The target is a NinX family phage protein from Serratia. The binding site centres on a helix near its C-terminus and the loop that follows, and the binder is an antibody Fv. All structures and outcomes here are predictions from computation, and real binding may differ.

Target sequence: MVINTKCLAGKALNWAVAKALDIDMFINPFNEVMEKQPEHGPVRFEPSTNWGQCGPLIEQFEISLQPPTTRHLNFGRGRGRWEKIEHWTAIVPIQHTNQNDLKSIGELEIPNIGRATGPTPLIAICRAVVDAKLGESVTAPNDLLEAWWASVFNNGDIE

Starting design: VH: EVQLVESGGGLVQPGGSLRLSCAASGFSVRKRAIHWVRQAPGKGLEWVASISAKYGVTSYADSVKGRFTISADTSKNTAYLQMNSLRAEDTAVYYCARMRVGGYSSSGSESYRDYWGQGTLVTVSS VL: DIQMTQSPSSLSASVGDRVTITCRASQSVRNNLAWYQQKPGKAPKLLIYSASNLASGVPSRFSGSRSGTDFTLTISSLQPEDFATYYCQQTRFPPITFGQGTKVEIK

Backbone model:
């Protein structure tokens, strides 16, 4: 089953990051992604909620991270408006970009190999890494699609 | 206590646009997903779209993909369905709902209910 | 997409009758099946969730069961207020899909 990278969350996002990083992993009976360890029992791989696992991705992929903000959009000729950005944005930049390749109207025009938004910085980072490594969509196992669908649209059970 | 109220239905010509609203009370649309379900006159129920503002995720039926946009304004506790390029087959009563999807394991625990609005009629006709 | 095939499309029954409505999924939906009641001009009302669990405020004469991909709604003793249209709904995978409906009419 295909899931758009911008819609990945929870266990499906964790799995997609493990695929993007080529991690030796399996899925347990609770649909959790488990990273195999050479000399230990497997550990839960959950970079979308665990800063210890998400943080190293910032350096590895040179992530540009932008918080929620209010910004002014300039359309020229004295025209402009204020825009409220209510999400985090993460960008995996192109390493060999020349200055003349940059064209600014917000972060949407920054050259990159991966870009995503999310309600948290971890989700935005993980989605951006998956976008950079696997592209705009992923094919997930059916059990993870079911878990993704339920967790994203049944969030009342968590709260 | 929990209530959903749809509005914005009406008569529109083919190719036209309408925006439906789903005003929620008794819960936060930031924390709970909203679903749109429609029913053509004399026909069955058809799921249209869903939004999870918590995760920034939307999902659409193939029949409306590219023409309809679901959104939420959490400050107004309201979900919206923007309907563009309307066709005669989009004629229906449109309901917004808070419902459970997928698996929920309840080993003999309490009863559950979902919540639906009253519906708003959209008529697409020349 | 998961197709939900509901039968019969309509039935006539008398007050006090035992009524059985069936719904077949085109593939496994596990227990992620609901039954709804709808009266003319009203929103659907949830009767059964998770295949067999009675929703809040629903009379105990309603029950649901599962055998593989086959699901059954049973009304043990039909009451005057039960004349309505009934829908099954799967929510295991998007798109959410409904059966075509079963209209229960007075005989």

HC and LC mark the antibody's heavy and light chains, each numbered sequentially, and residues without either label belong to the target. At the start, HC CDRs 1 and 2 gather around Phe153, LC CDR3 meets Trp149, and antibody arginines pair with Asp143, Glu146 and Asp157. Each new design is compared with the working design, the best so far.

Problem: Suppose HC serine 59 is mutated to isoleucine. Would the antibody become a poorer binder?

Solution: No, it is predicted to be a better one, and this becomes the working design. HC Ser59, in CDR2, touches Phe153, while isoleucine also reaches Trp149. A larger nonpolar side chain probably suits this aromatic patch better than a small hydroxyl does.

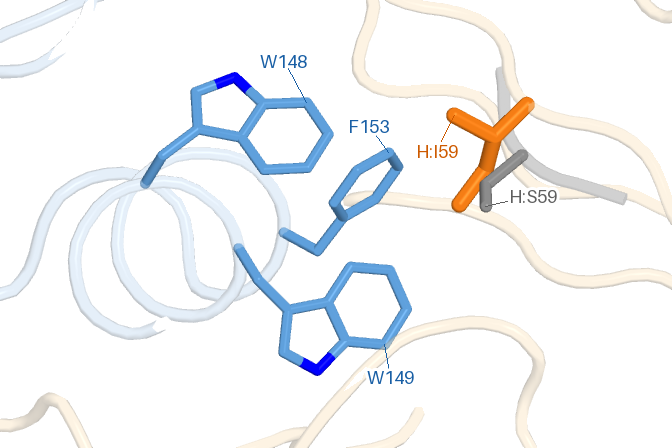
HC serine 59 to isoleucine beside Trp148, Trp149 and Phe153, with the old side chain gray, the new one orange and target residues blue. Dashes in these pictures mark polar contacts in a single prediction; the text counts only contacts that most of the models share.

Problem: What is your verdict on HC tyrosine 55 to serine, tyrosine 104 to serine and serine 106 to aspartate together: a help, a hindrance or neither?

Solution: A predicted hindrance, so the working design stays. HC Ser55 keeps the backbone hydrogen bond to Arg127 and the contact with Val152, but loses Ala9. In CDR3, HC positions 104 and 106 let go of Ile158. Removing aromatic surface may be the cost, though no single mutation can be blamed.

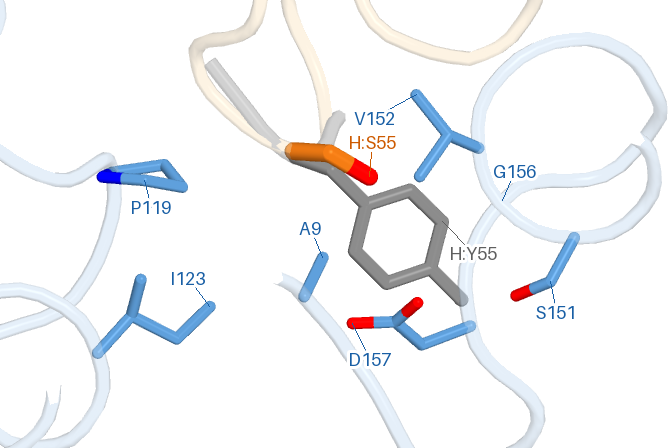
HC tyrosine 55 to serine, with Ala9, Pro119 and Val152 among the residues drawn.

Problem: Pick the word for binding after mutating LC proline 94 to methionine: stronger or weaker?

Solution: Weaker, the model predicts, and proline stays. Both side chains rest against Trp149, but with methionine the neighbouring LC Phe93 loses Leu145. Proline's rigid ring may hold CDR3 in a shape that serves its neighbours.

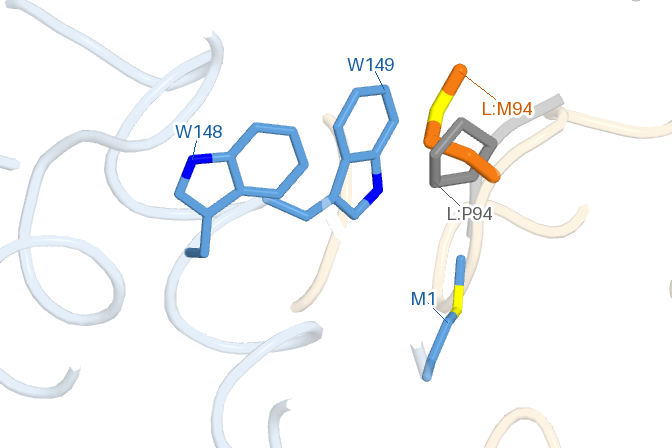
LC proline 94 to methionine near Met1, Trp148 and Trp149.

Problem: Rank the combination of HC lysine 31 to leucine, serine 52 to isoleucine and serine 107 to lysine against the working design. Which binds more strongly?

Solution: The working design, by a wide predicted margin. HC Ile52 still touches Val152 and Phe153 but has no hydroxyl to hydrogen bond with the Val152 backbone. HC position 31 loses its backbone hydrogen bond to Asn155, and HC position 107 makes no lasting contact either way. A new salt bridge from HC Arg32 to Asp157 does not rescue the design. Losing the serine's bond is a plausible cause, but it is not tested alone.

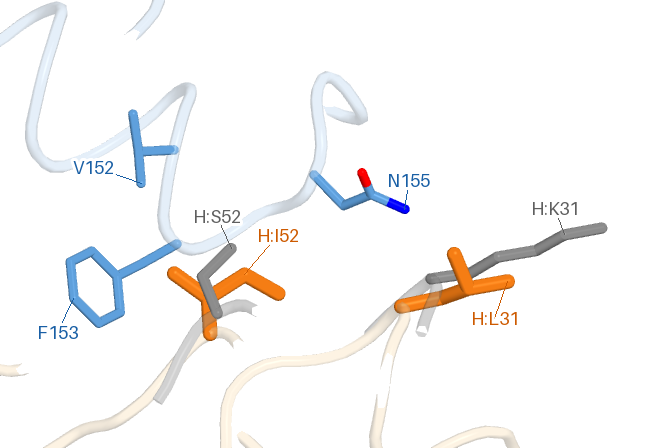
HC serine 52 to isoleucine and lysine 31 to leucine, with Val152, Phe153 and Asn155.

Problem: Would LC arginine 30 to lysine hurt the antibody's grip?

Solution: No, binding is expected to hold steady, and the working design keeps arginine. Either residue forms a salt bridge from CDR1 to Glu146, which suggests that the positive charge matters more than the group carrying it.

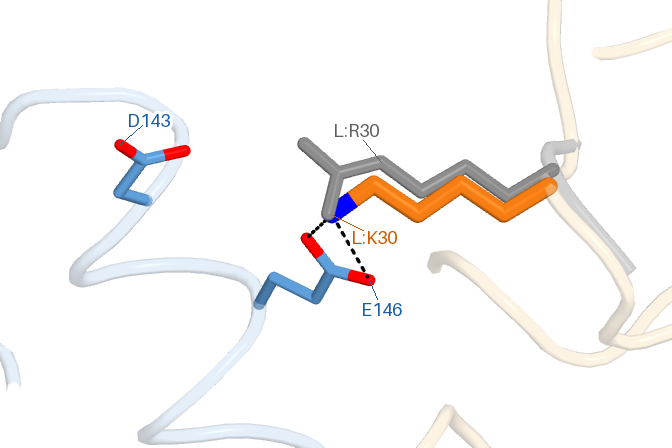
LC arginine 30 to lysine beside Asp143 and Glu146.

Problem: Suppose we mutate HC alanine 33 to isoleucine, tyrosine 55 to phenylalanine and serine 106 to glycine. Would that make a poorer binder?

Solution: Yes, a poorer one in the prediction, so it is set aside. HC Phe55 preserves the tyrosine's contacts, and HC Gly106 gives up only a faint touch on Ile158. HC Ile33 still meets Phe153, but HC His35 no longer does, and HC Lys31 and Lys54 lose Asn155. Crowding near Phe153 is possible, although this design cannot separate the mutations.

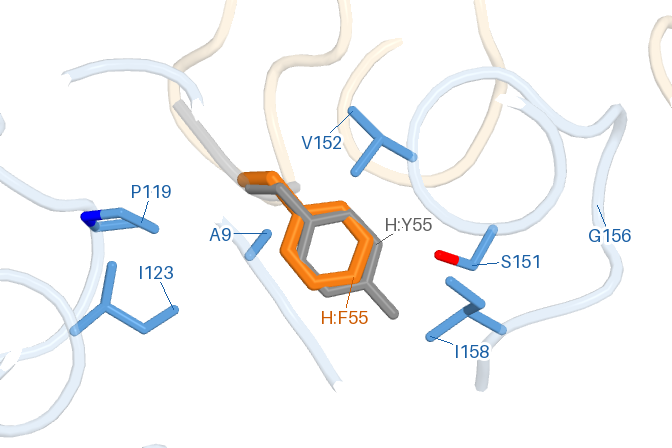
HC tyrosine 55 to phenylalanine, with Ala9, Pro119 and Val152 among the residues drawn.

Problem: How do you judge HC valine 101 to glycine, tyrosine 104 to arginine and serine 105 to glutamate: help, hindrance or neither?

Solution: Neither, by the model's account, and nothing is carried forward. HC position 101 loses its packing against Trp149 and Phe153 and its backbone hydrogen bond to Asn154. HC position 104 leaves Ile158, and HC position 105 remains unengaged. Elsewhere, HC Ile59 gains Trp148, while HC Ser52 loses its hydrogen bond. The contacts do not explain why so much loss is tolerated.

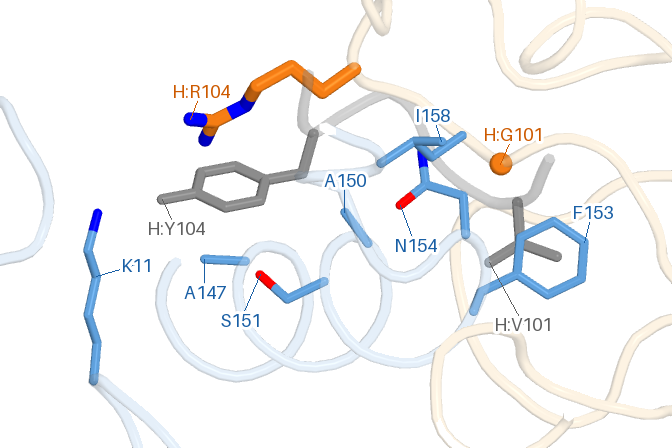
HC valine 101 to glycine and tyrosine 104 to arginine, with residues including Phe153, Asn154 and Ile158.

Problem: With HC alanine 33 to isoleucine alone, is binding stronger or weaker?

Solution: Much weaker, as modelled, so alanine stays. The larger side chain keeps Phe153 and adds Asn155, so the contacts alone do not account for the drop. Both designs carrying this mutation fare worse, suggesting that this CDR1 position has little room for a branched side chain.

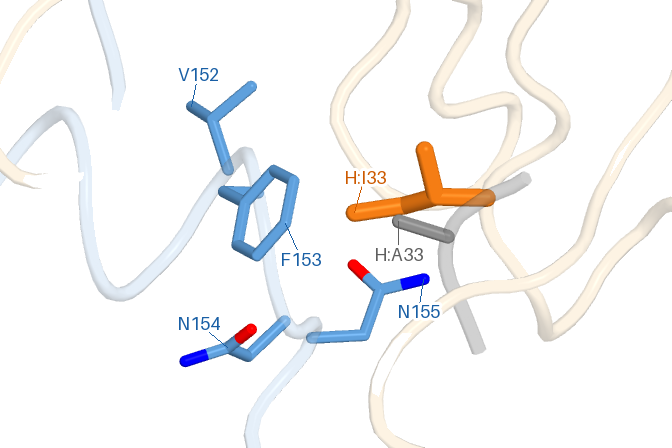
HC alanine 33 to isoleucine beside Val152, Phe153, Asn154 and Asn155.

Problem: Which binds more strongly, the working design or its variant with HC glycine 56 to isoleucine?

Solution: The variant appears stronger in the prediction and becomes the working design. Glycine only grazes Lys6, Pro119 and Arg127, whereas isoleucine settles against His87, Gly118 and Pro119. It seems to fill unused space beside CDR2, outweighing the loss of HC Lys31's backbone hydrogen bond to Asn155.

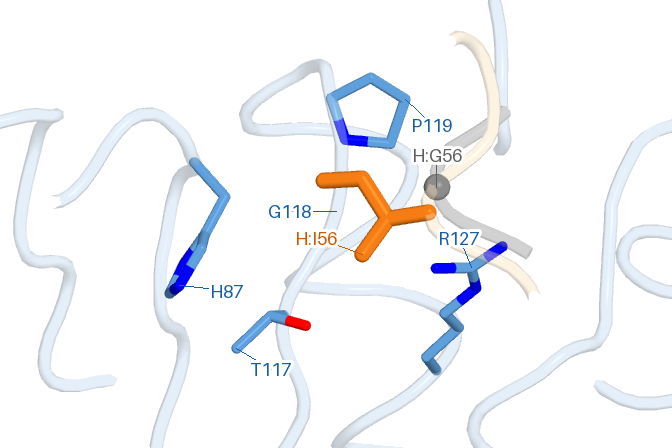
HC glycine 56 to isoleucine near His87, Thr117, Gly118, Pro119 and Arg127.

Problem: Would HC valine 57 to isoleucine, with LC arginine 30 to leucine and LC proline 94 to valine, loosen the grip?

Solution: Yes, predicted binding falls sharply, and all are discarded. HC Ile57 adds Trp148 to its contacts, but LC Leu30 cannot form arginine's salt bridges to Asp143 and Glu146. LC Val94 keeps Trp149 but loses Met1, and LC Phe93 comes away from Leu145 and Glu146. The light chain's losses are the likely explanation, though the mutations are not separated.

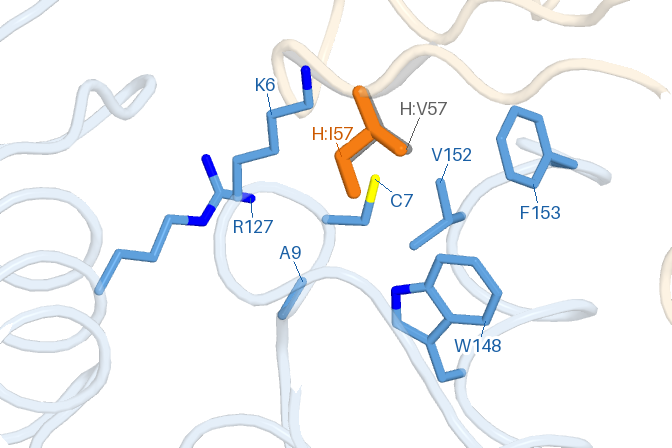
HC valine 57 to isoleucine, with residues including Cys7, Trp148, Val152 and Phe153.

Problem: Suppose HC lysine 54 becomes valine. Is the result a poorer binder?

Solution: No, it is computed to be about as good, and the working design stands. Lysine only brushes Pro119 and Glu159, while valine lies against Gly156 and Ile158. Packing on this C-terminal stretch seems to earn little.

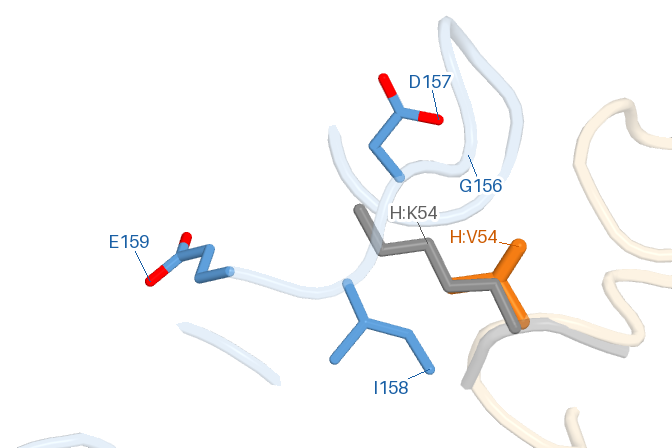
HC lysine 54 to valine beside Gly156, Asp157, Ile158 and Glu159.

Problem: What is your verdict on HC lysine 54 to arginine?

Solution: Neither a help nor a hindrance in the model, so lysine remains. Arginine just skims Pro119 and Asn155. Since charged and nonpolar side chains perform alike, this position appears tolerant.

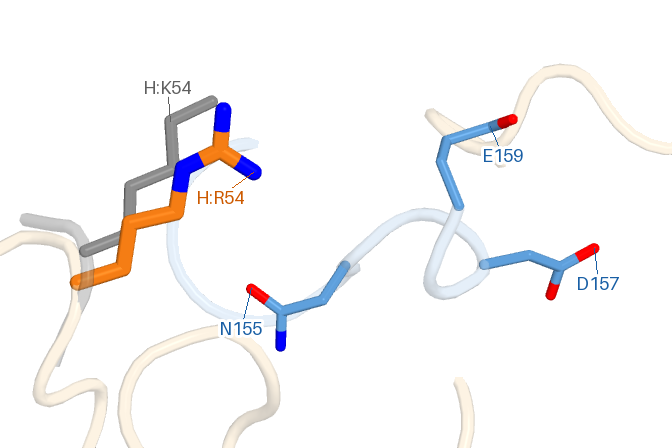
HC lysine 54 to arginine near Asn155, Asp157 and Glu159.

Problem: Stronger or weaker: HC serine 50 to valine and isoleucine 51 to leucine, together with LC proline 94 to arginine?

Solution: Far weaker by prediction, and the working design is unchanged. HC position 50 still packs against Phe153 and HC position 51 still grazes it, but HC His35 loses it. LC Arg94 trades Met1 for Trp148 and a hydrogen bond to the Val2 backbone, while keeping Trp149. HC Thr74 also loses a hydrogen bond to Glu86. Either crowding at Phe153 or the loss of proline could be responsible.

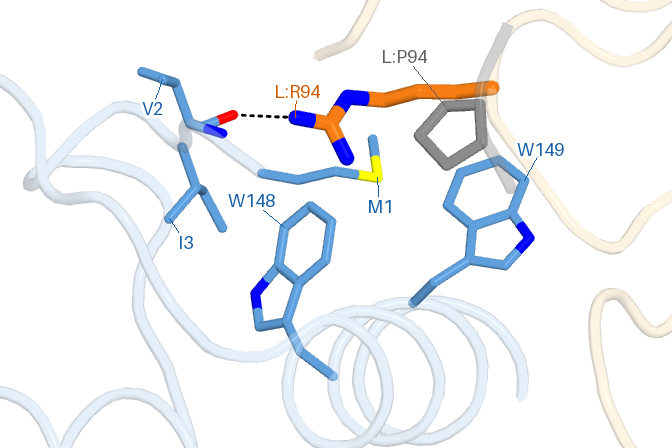
LC proline 94 to arginine with Met1, Val2, Ile3, Trp148 and Trp149.

Problem: Rank the combination of HC arginine 30 to lysine, lysine 54 to histidine and threonine 58 to proline against the working design. Which comes out ahead?

Solution: The variant is predicted to bind more strongly and becomes the working design. Before and after, these positions make only glancing contact, HC 30 with Glu86, HC 54 with Pro119 and HC 58 with Cys7. Nearby, HC Tyr55 gains Asn155 and HC Ile56 exchanges Pro119 for Thr117, while HC His35 and Val101 lose Phe153. Proline might steady CDR2, but the contacts give no clear explanation and no mutation can take the credit alone.

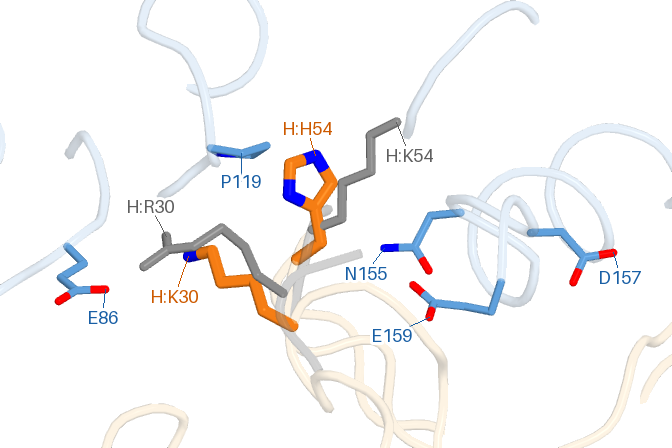
HC lysine 54 to histidine and arginine 30 to lysine, with residues including Glu86, Pro119 and Asn155.

Problem: Would LC proline 94 to isoleucine hurt binding?

Solution: Yes, it is expected to weaken it, so proline is kept. Isoleucine holds Trp149 and swaps Met1 for Trp148, but LC Phe93 again loses Leu145. The same loss accompanies methionine and valine here, supporting the idea that proline shapes the loop.

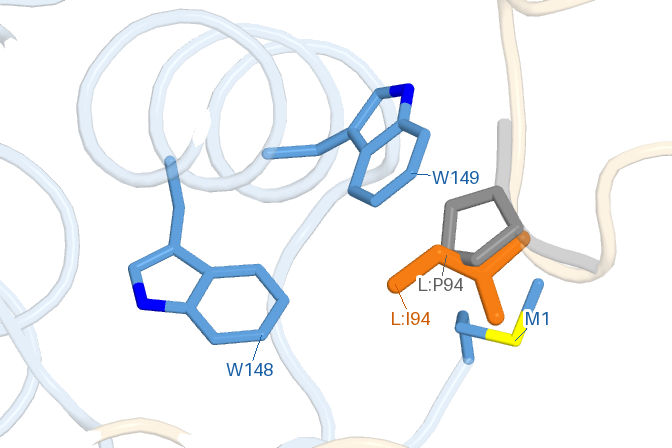
LC proline 94 to isoleucine near Met1, Trp148 and Trp149.

The best design overall carries HC arginine 30 to lysine, lysine 54 to histidine, glycine 56 to isoleucine, threonine 58 to proline and serine 59 to isoleucine, with the light chain unchanged. It is predicted to bind far better than the start, with a confidently modelled interface.

Final design: VH: EVQLVESGGGLVQPGGSLRLSCAASGFSVKKRAIHWVRQAPGKGLEWVASISAHYIVPIYADSVKGRFTISADTSKNTAYLQMNSLRAEDTAVYYCARMRVGGYSSSGSESYRDYWGQGTLVTVSS VL: DIQMTQSPSSLSASVGDRVTITCRASQSVRNNLAWYQQKPGKAPKLLIYSASNLASGVPSRFSGSRSGTDFTLTISSLQPEDFATYYCQQTRFPPITFGQGTKVEIK

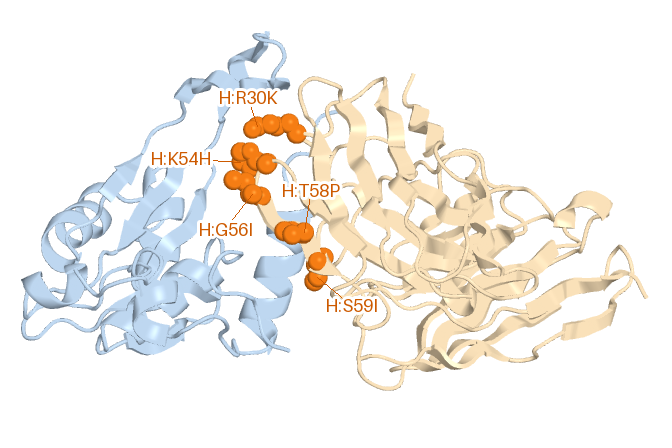
The whole final complex, with the target pale blue, the binder pale orange and side chains that differ from the start as orange spheres.

For this target, the predictions favor nonpolar cover over Trp149, Val152 and Phe153, supplied by HC Tyr55, Val57 and Ile59 and LC Pro94 and Ile96. They also favor a nonpolar side chain at HC 56, reaching toward His87 and Gly118. Close to Phe153, the best design keeps small residues: HC Ala33, Ser50 and the hydrogen-bonding Ser52. Positive charges face the acidic residues, with LC Arg30 and Arg92 at Glu146 and HC Arg32 and Arg100 at Asp157. Lysine serves about as well at LC 30, and HC 54 tolerates varied chemistry.

The clearest things to avoid are bulk at HC 33 and replacing LC Pro94. Removing the charge at LC 30, the hydroxyl at HC 52 or the ring at HC 55 also looks risky, though that evidence comes only from combined mutations.